# Shaping a nanobody against RaiA

RaiA, or ribosome-associated translation inhibitor, is a bacterial protein that binds ribosomes and dampens protein synthesis. The site considered here spans one face of a helix, the following loop and the nearby start of the chain.

Target sequence: MDLVLKGRGVRITDQIRRTAEHKLGKLSRLDPKVTRLEVEVTKEPNPRIDGGHRVEVACTTPRRVFRAEAAGEDVATALDQVLKRLERQILSYRGKLRRRRQSHGLESLP

Starting nanobody: QVQLQESGGGLVQAGGSLRLSCAASGNISSIWWMGWYRQAPGKEREFVAAITSGGYTEYADSVKGRFTISRDNAKNTVYLQMNSLKPEDTAVYYCASNFQTYWGQGTQVTVSS

Computed backbone of the complex, before any changes:
Amino acid sequence: MDLVLKGRGVRITDQIRRTAEHKLGKLSRLDPKVTRLEVEVTKEPNPRIDGGHRVEVACTTPRRVFRAEAAGEDVATALDQVLKRLERQILSYRGKLRRRRQSHGLESLP
Amino acid sequence: QVQLQESGGGLVQAGGSLRLSCAASGNISSIWWMGWYRQAPGKEREFVAAITSGGYTEYADSVKGRFTISRDNAKNTVYLQMNSLKPEDTAVYYCASNFQTYWGQGTQVTVSS
């Protein structure tokens, strides 16, 4: 599985790479069949978020691609929101396959 | 193209300890994540523990405090130290890299009561 990081107007530093690995590594608890993670980091255009970033992640599995994006004060904050959105999508999709509803965290995490 | 080889499985009494090893070879520069999964008879494979190239670790709730994952970058090897073993830890343990991209063949761990 490839982890691909791209920056648009932002240099992908070692700190950004380690942060992405840390946050996205948590997906291992949900859908370990990921074949590719593509991460794009851009400067957040909203002037109210000084130094902020927008992050988009495409999570490719053999059956489908899950996509999410979010903005935050920094890359870590944006990734936390992206991770929550990806987890919700992945668990919802797997619940449909097993014909079970996810009853705990996802319904309570907007 | 990564090859993974597990070792260290075996039979142990409840309360005992084992240390699993997973040696990686091939295109090791592409590995950013290595982890352990396990599968008991009649059950789905489940996540156990993982470590990233940056040293971040993650554990399933069922093993926190009992299992420790570590790595030796010079040997391209990841270890799973399993302490306070319980009969419910009995399973085939699989090493994986970059989530489920590459798998080892598995090593049996059996914990007798």

Residues are numbered sequentially along each chain, without an antibody numbering scheme. Every structure and outcome here is a computed prediction, with no laboratory measurement behind it.

At the start, the binder's Trp32 in CDR1 and Phe99 in CDR3 lie against largely nonpolar target surface, while CDR2 runs along the helix from the target's Glu21 to Arg29. Each variant is built on, and compared with, the best design so far, called the current lead.

## Variant 1: N98Y + F99G

For N98Y + F99G, the model expects binding to fall sharply. No reliable complex emerges. In the current lead, the binder's Asn98 hydrogen-bonds to the backbone of target Met1, and Phe99 touches the target's Met1, Gly25, Leu27, Ser28 and Val34. Glycine probably leaves that surface uncovered, though the bulky tyrosine may also contribute.

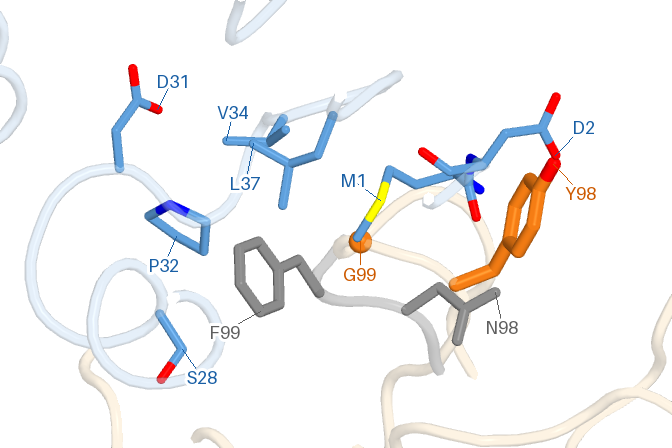
N98Y + F99G is laid onto the earlier pose near target Met1, Ser28 and Val34, with old side chains gray, new ones orange and target residues blue. Here and below, any dashes link polar atoms that lie close in one sampled model; the description keeps to bonds found in a majority of the models.

## Variant 2: G54P + F99L

This variant's predicted engagement with the target fades steeply, and its position becomes uncertain. Leucine keeps the binder's position 99 hydrophobic but lacks the broad ring. Gly54 in CDR2 only grazes target Arg18, yet proline could strain the loop there.

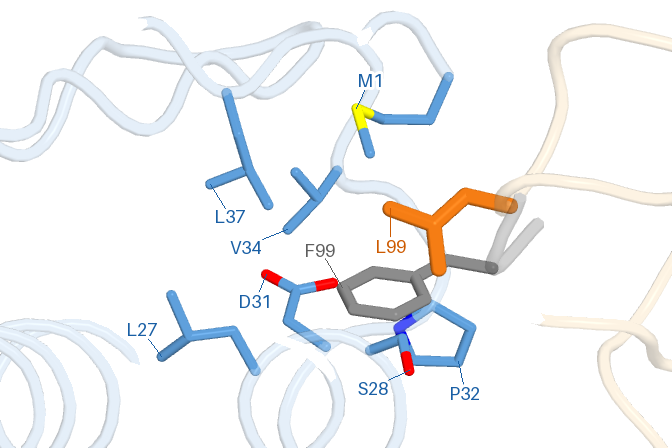
F99L is shown near target Leu27, Ser28 and Val34.

## Variant 3: W32L + S53T

Taken together, W32L + S53T appears to strongly disfavor binding in the model, which finds no convincing pose. The binder's Trp32 spans the target's Met1, Leu3, Glu21, Gly25 and Leu37, a reach leucine is unlikely to match. Threonine keeps the hydroxyl with which binder Ser53 bonds to Glu21, but its methyl group may crowd the site.

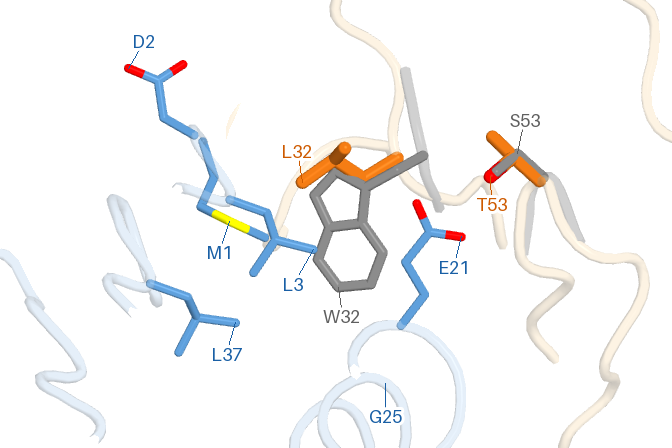
W32L + S53T is overlaid on the earlier pose beside target Leu3, Glu21 and Leu37.

## Variant 4: S53G + N98G

For S53G + N98G, the model expects a large drop in binding and cannot settle on a pose. The binder gives up side chains that hydrogen-bond to target Glu21 and Met1. Glycines may also loosen both loops.

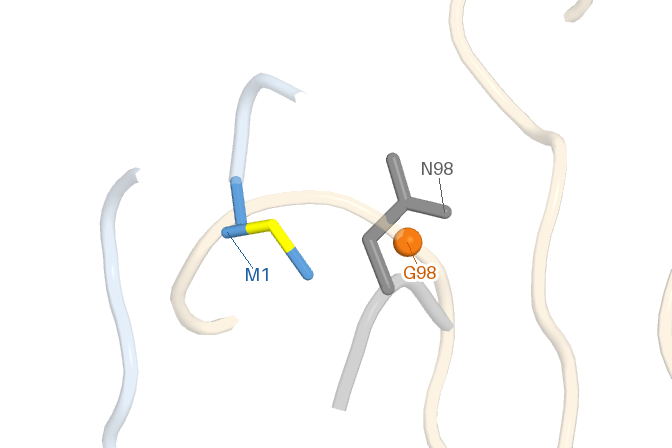
N98G is overlaid on the earlier pose beside target Met1.

## Variant 5: Y56R + N98D

Predicted engagement weakens greatly with Y56R + N98D, leaving no dependable pose. The binder's Tyr56 rests against target His22 and Lys26, where a positive arginine may be unwelcome. Aspartate at binder position 98 keeps asparagine's shape but cannot donate a side-chain hydrogen bond.

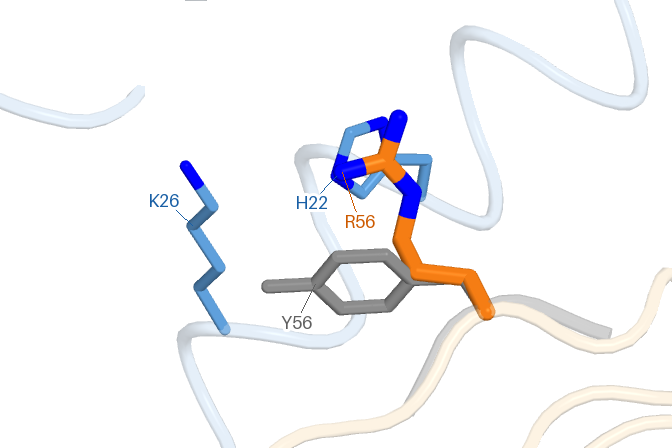
Y56R is overlaid on the earlier pose near target His22 and Lys26.

## Variant 6: F99Y + T101E

As a pair, F99Y + T101E appears highly unfavorable to predicted binding. The complex is unresolved. Tyrosine adds a hydroxyl to the binder's ring near target Leu27 and Val34, where it may lack a partner. Glutamate replaces binder Thr101, which hydrogen-bonds to the backbone of target Met1, with a longer, charged group.

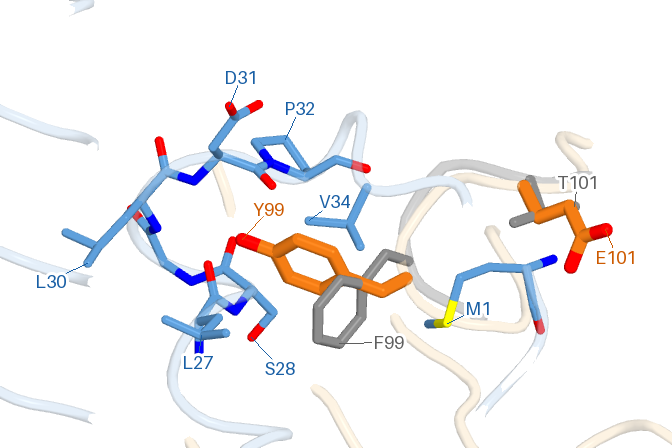
F99Y + T101E is overlaid on the earlier pose near target Met1, Leu27 and Val34.

## Variant 7: Y56G + N98I

For Y56G + N98I, the model expects binding to fall a long way, with no trustworthy pose. Glycine strips away the binder's ring beside target His22 and Lys26, and isoleucine has no polar group to offer the backbone of target Met1. Either loss could matter.

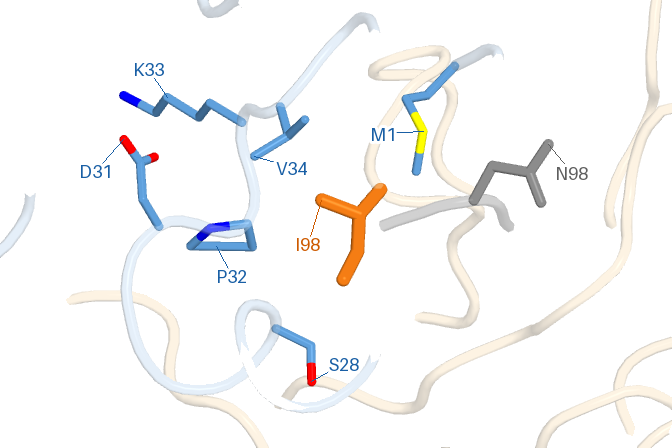
N98I is overlaid on the earlier pose near target Met1, Pro32 and Val34.

## Variant 8: W32Y + Y56L

The modelled engagement of W32Y + Y56L fades severely, and the binder's placement is unclear. Both swaps shrink a ring-bearing side chain. Tyrosine may cover target Leu3 and Leu37 less fully than tryptophan, while leucine offers target His22 no flat face.

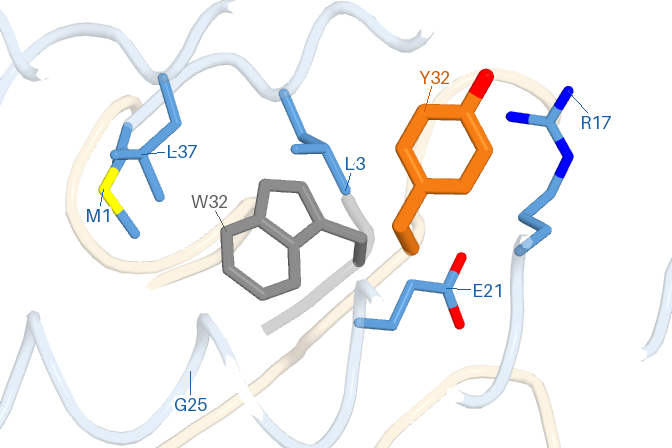
W32Y is shown among target Leu3, Glu21, Gly25 and Leu37.

## Variant 9: N98M + Q100V

Together, N98M + Q100V appears to disfavor predicted binding heavily. No credible pose forms. Methionine gives up the binder's hydrogen bond to target Met1. The binder's Gln100 lies along target Pro32 and Lys33, which a short, branched valine may not reach.

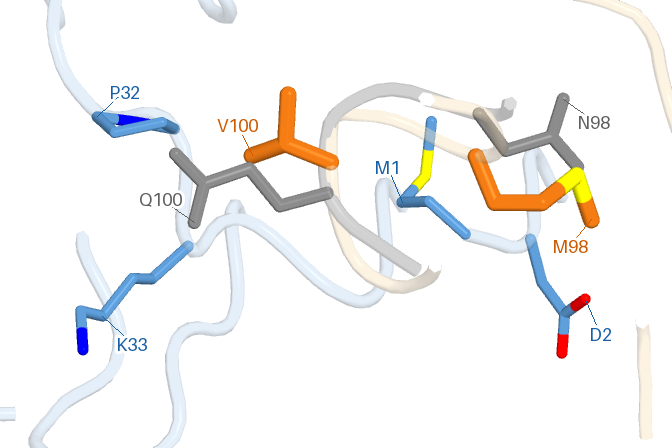
N98M + Q100V is shown near target Met1, Pro32 and Lys33.

## Variant 10: E58N + N98K

For E58N + N98K, the model expects much weaker binding and gives no firm pose. Asparagine cannot keep the salt bridge from binder Glu58 to target Arg29, and lysine puts a long, charged chain beside target Met1. Their effects cannot be separated, so the bridge is not shown to be essential.

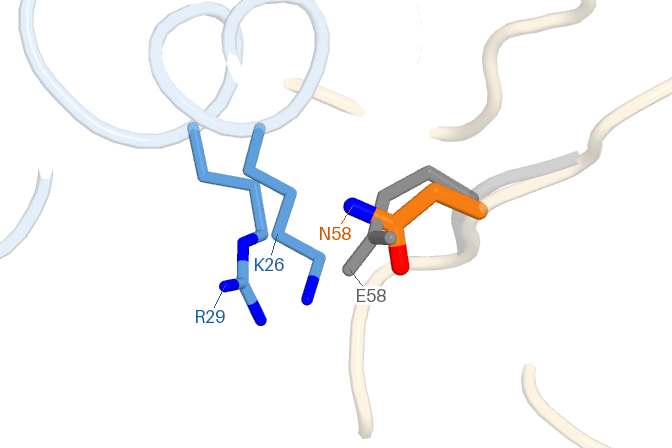
E58N is overlaid on the earlier pose near target Lys26 and Arg29.

## Variant 11: G54Y + Q100Y

The predicted engagement of G54Y + Q100Y intensifies greatly, and this variant becomes the current lead. Where glycine merely brushed target Arg18, the binder's Tyr54 lies across Asp14, Arg17, Arg18 and Glu21. It hydrogen-bonds to Asp14 and, through its backbone, to Glu21. Tyrosine suits such a charged helix because its ring can rest on the long side-chain stems while its hydroxyl meets a polar tip.

The binder's Tyr100 keeps contact with target Lys33, leaves Pro32 and forms a backbone-to-backbone hydrogen bond with Val34. Elsewhere, binder Ser53 adds a backbone bond to Glu21, Tyr56 reaches Arg18, and Trp32 trades Met1 for Leu24. The gain comes even though binder Tyr37 leaves target Pro32 and the salt bridge between Glu58 and target Arg29 breaks. Both swaps may contribute.

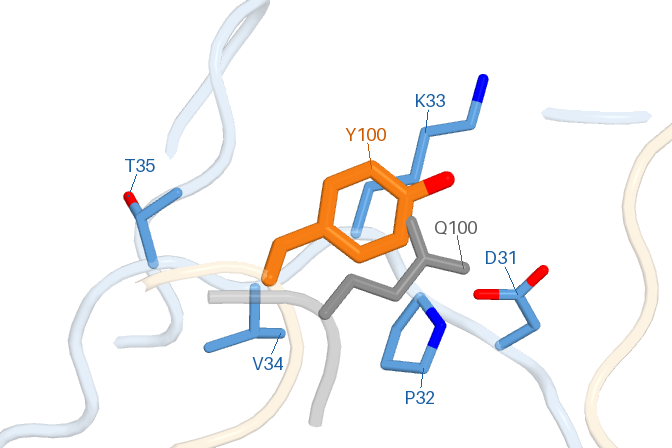
Q100Y is shown beside target Pro32, Lys33 and Val34.

## Variant 12: F99N + T101K

Taken together, F99N + T101K appears to strongly disfavor modelled binding, and no clear pose remains. In the current lead, binder Phe99 covers target Ser28 and Val34, while Thr101 touches target Met1 and bonds to the backbone of Thr35. A small amide and a long lysine seem poor substitutes. Every replacement of Phe99 has accompanied a lost pose, though always alongside another swap.

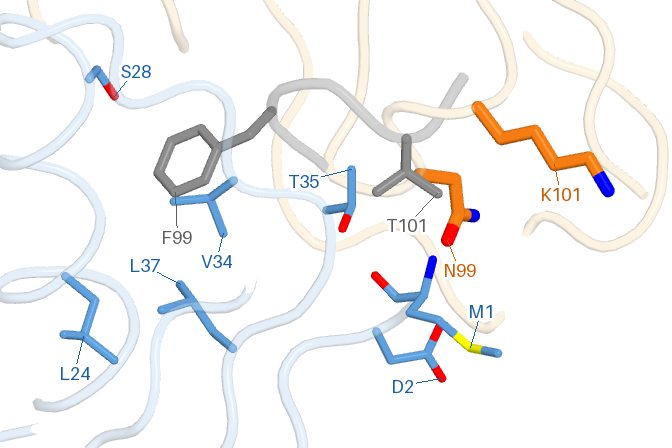
F99N + T101K is overlaid on the earlier pose near target Ser28, Val34 and Thr35.

## Variant 13: Y54S + Y102E

For Y54S + Y102E, the model expects binding to fall sharply. The binder's Ser54 only skims target Arg18 and His22, losing tyrosine's packing and hydrogen bonds. Binder Ser53 loses its backbone bond to Glu21, Tyr56 slips from Arg18 to Lys26, and Trp32 leaves Gly25. The salt bridge to target Arg29 returns without rescuing the design.

Binder Tyr102 hardly touched target Met1, and glutamate there makes no stable contact, so position 54 is the likelier cause.

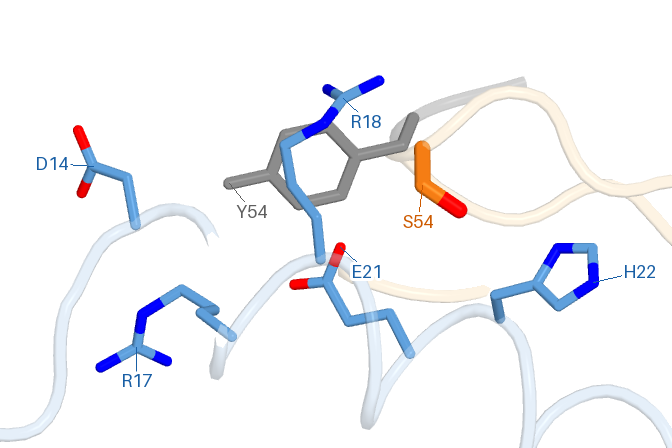
Y54S is shown facing target Asp14, Arg17, Arg18 and Glu21.

## Variant 14: Y56F + E58Y

Predicted engagement strengthens with Y56F + E58Y, which becomes the current lead. The binder's Phe56 keeps tyrosine's contacts with target Arg18 and His22, suggesting that the hydroxyl is dispensable. Binder Glu58 lay against target Lys26, Ser28 and Arg29; Tyr58 instead covers Gly25, Lys26 and Ser28 and hydrogen-bonds to the backbone of His22. A glycine in a helix leaves room for a ring to lie close, which may explain the fit.

The binder's Thr52 also gains a hydrogen bond to target Glu21 and Phe99 reaches Pro32, while Trp32 leaves Leu24. The contacts point toward Tyr58, but neither swap is tested alone.

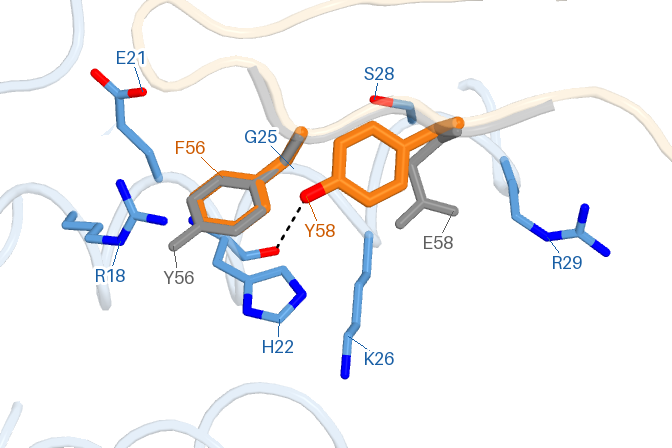
Y56F + E58Y is shown along target Arg18, His22, Gly25 and Lys26.

## Variant 15: T52S + S53D

In combination, T52S + S53D appears very unfavorable to predicted binding, and the pose is lost. Binder Thr52 and Ser53 both hydrogen-bond to target Glu21. Aspartate probably repels that carboxylate, while serine at 52 keeps a hydroxyl but sheds a methyl group that may aid packing.

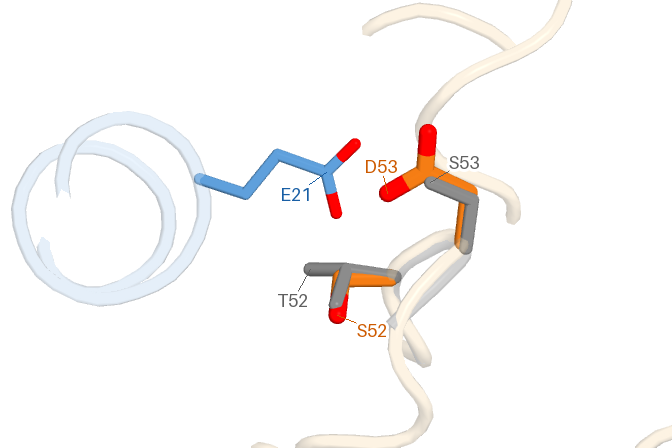
T52S + S53D is overlaid on the earlier pose beside target Glu21.

## Variant 16: F56Y + N98R

For F56Y + N98R, the model expects binding to fall. In the current lead, binder Asn98 hydrogen-bonds to target Asp2. Arginine makes a salt bridge there, and binder Trp32 also gains a bond to Asp2. However, the binder's Phe99 leaves Pro32, and Tyr100 and Thr101 lose their bonds to the backbones of Val34 and Met1. The longer side chain may buy its charge pair by displacing CDR3. The restored Tyr56 also keeps target His22 but misses Arg18.

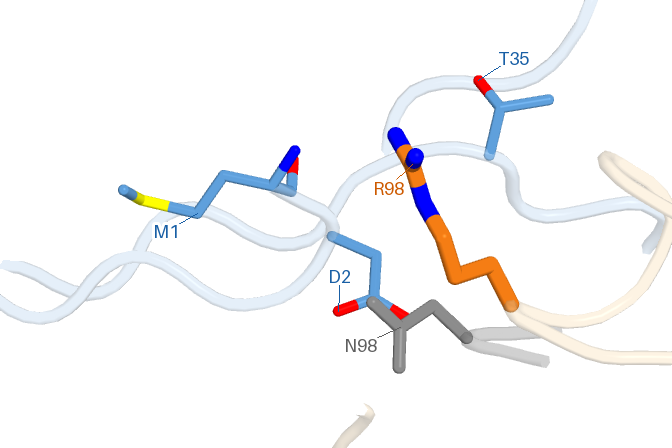
N98R is shown near target Met1, Asp2 and Thr35.

## Variant 17: Y58M + Y100F

This variant's predicted engagement fades steeply. The binder's Met58 still touches target Gly25 and Lys26 but loses Ser28 and the bond to His22. Phe100 moves to target Asp31, giving up Lys33 and the backbone bond with Val34. Binder residues 52 to 54 each lose a hydrogen bond to target Glu21.

New contacts from binder Tyr37 to target Ser28 and from Phe99 to Gly25 do not compensate. Both swaps remove a hydroxyl, but the widespread changes suggest that the whole binder shifts.

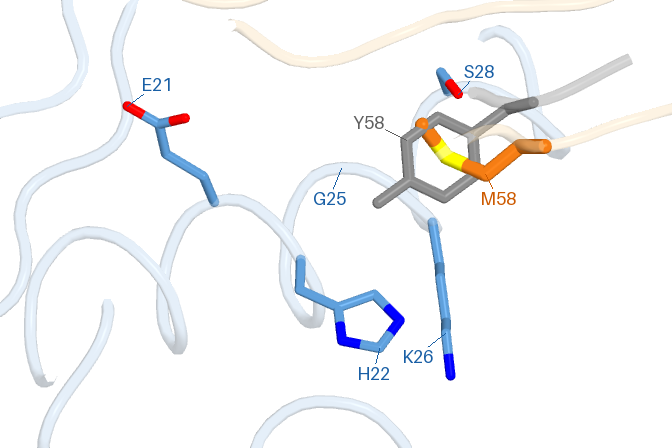
Y58M is shown near target His22, Gly25, Lys26 and Ser28.

## Variant 18: Y54S + N98G

As a pair, Y54S + N98G appears to disfavor binding in the model. The binder's Ser54 touches target Arg18 and bonds to Glu21 through both side chain and backbone, but no longer reaches Asp14 or Arg17. Binder Ser53 loses its backbone bond to Glu21, while Trp32 regains Leu24 and Tyr100 gains contact with Asp31.

Binder Gly98 still bonds to target Asp2 through its backbone, so asparagine is not indispensable for a pose. Both variants carrying Y54S decline, which supports a role for the ring.

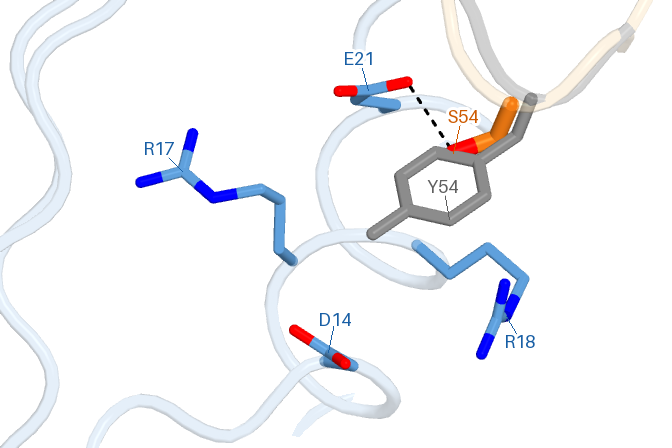
Y54S is shown beside target Asp14, Arg17, Arg18 and Glu21.

## Variant 19: T52H + S53K

For T52H + S53K, the model expects a large fall in binding and finds no reliable pose. Lysine might seem a natural partner for target Glu21, but both new side chains are much larger than the binder's Thr52 and Ser53. They probably cannot fit the close hydrogen-bonding arrangement.

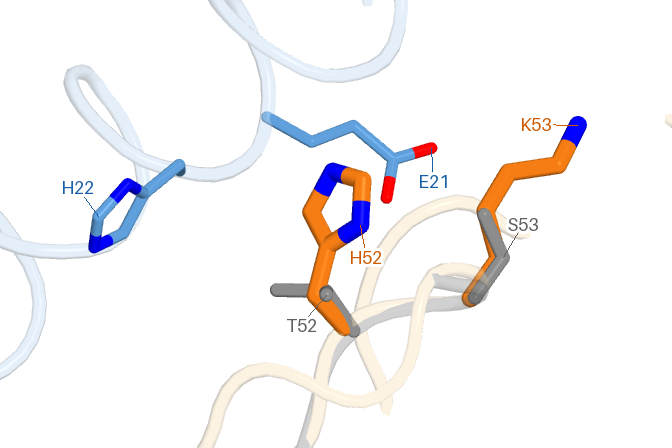
T52H + S53K is overlaid on the earlier pose near target Glu21 and His22.

## The final design

The best design is variant 14, which carries G54Y + Y56F + E58Y + Q100Y. Its modelled interface is confident, and its predicted binding is far better than that of the start.

Final sequence: QVQLQESGGGLVQAGGSLRLSCAASGNISSIWWMGWYRQAPGKEREFVAAITSYGFTYYADSVKGRFTISRDNAKNTVYLQMNSLKPEDTAVYYCASNFYTYWGQGTQVTVSS

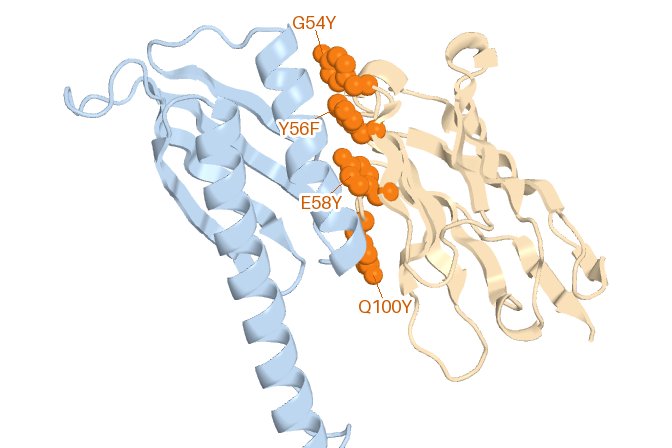
The whole final complex shows the target in pale blue, the binder in pale orange and the side chains that differ from the start as orange spheres.

## What RaiA wants from a binder

The predictions favor a row of aromatic side chains along the target helix: Tyr54 over Asp14, Arg17 and Arg18, Phe56 against Arg18 and His22, and Tyr58 over Gly25 and Lys26. Beside them, the binder's small Thr52 and Ser53 supply hydroxyls to target Glu21.

They also favor keeping the binder's Trp32 over target Leu3 and Leu37, and Phe99 against Leu27, Pro32 and Val34. Around that phenylalanine, Asn98 bonds to target Asp2, while Tyr100 and Thr101 hold the target backbone at Val34, Met1 and Thr35. At the rim, the binder's framework residues Glu44, Arg45 and Asp61 form salt bridges with target Arg101, Asp31 and Arg29, though no swap tests them.

The predictions disfavor shrinking the rings, placing bulk or charge at binder positions 52 and 53, and gaining a salt bridge at the cost of packing or backbone bonds. Because every variant pairs two swaps, these preferences for single positions remain inferences.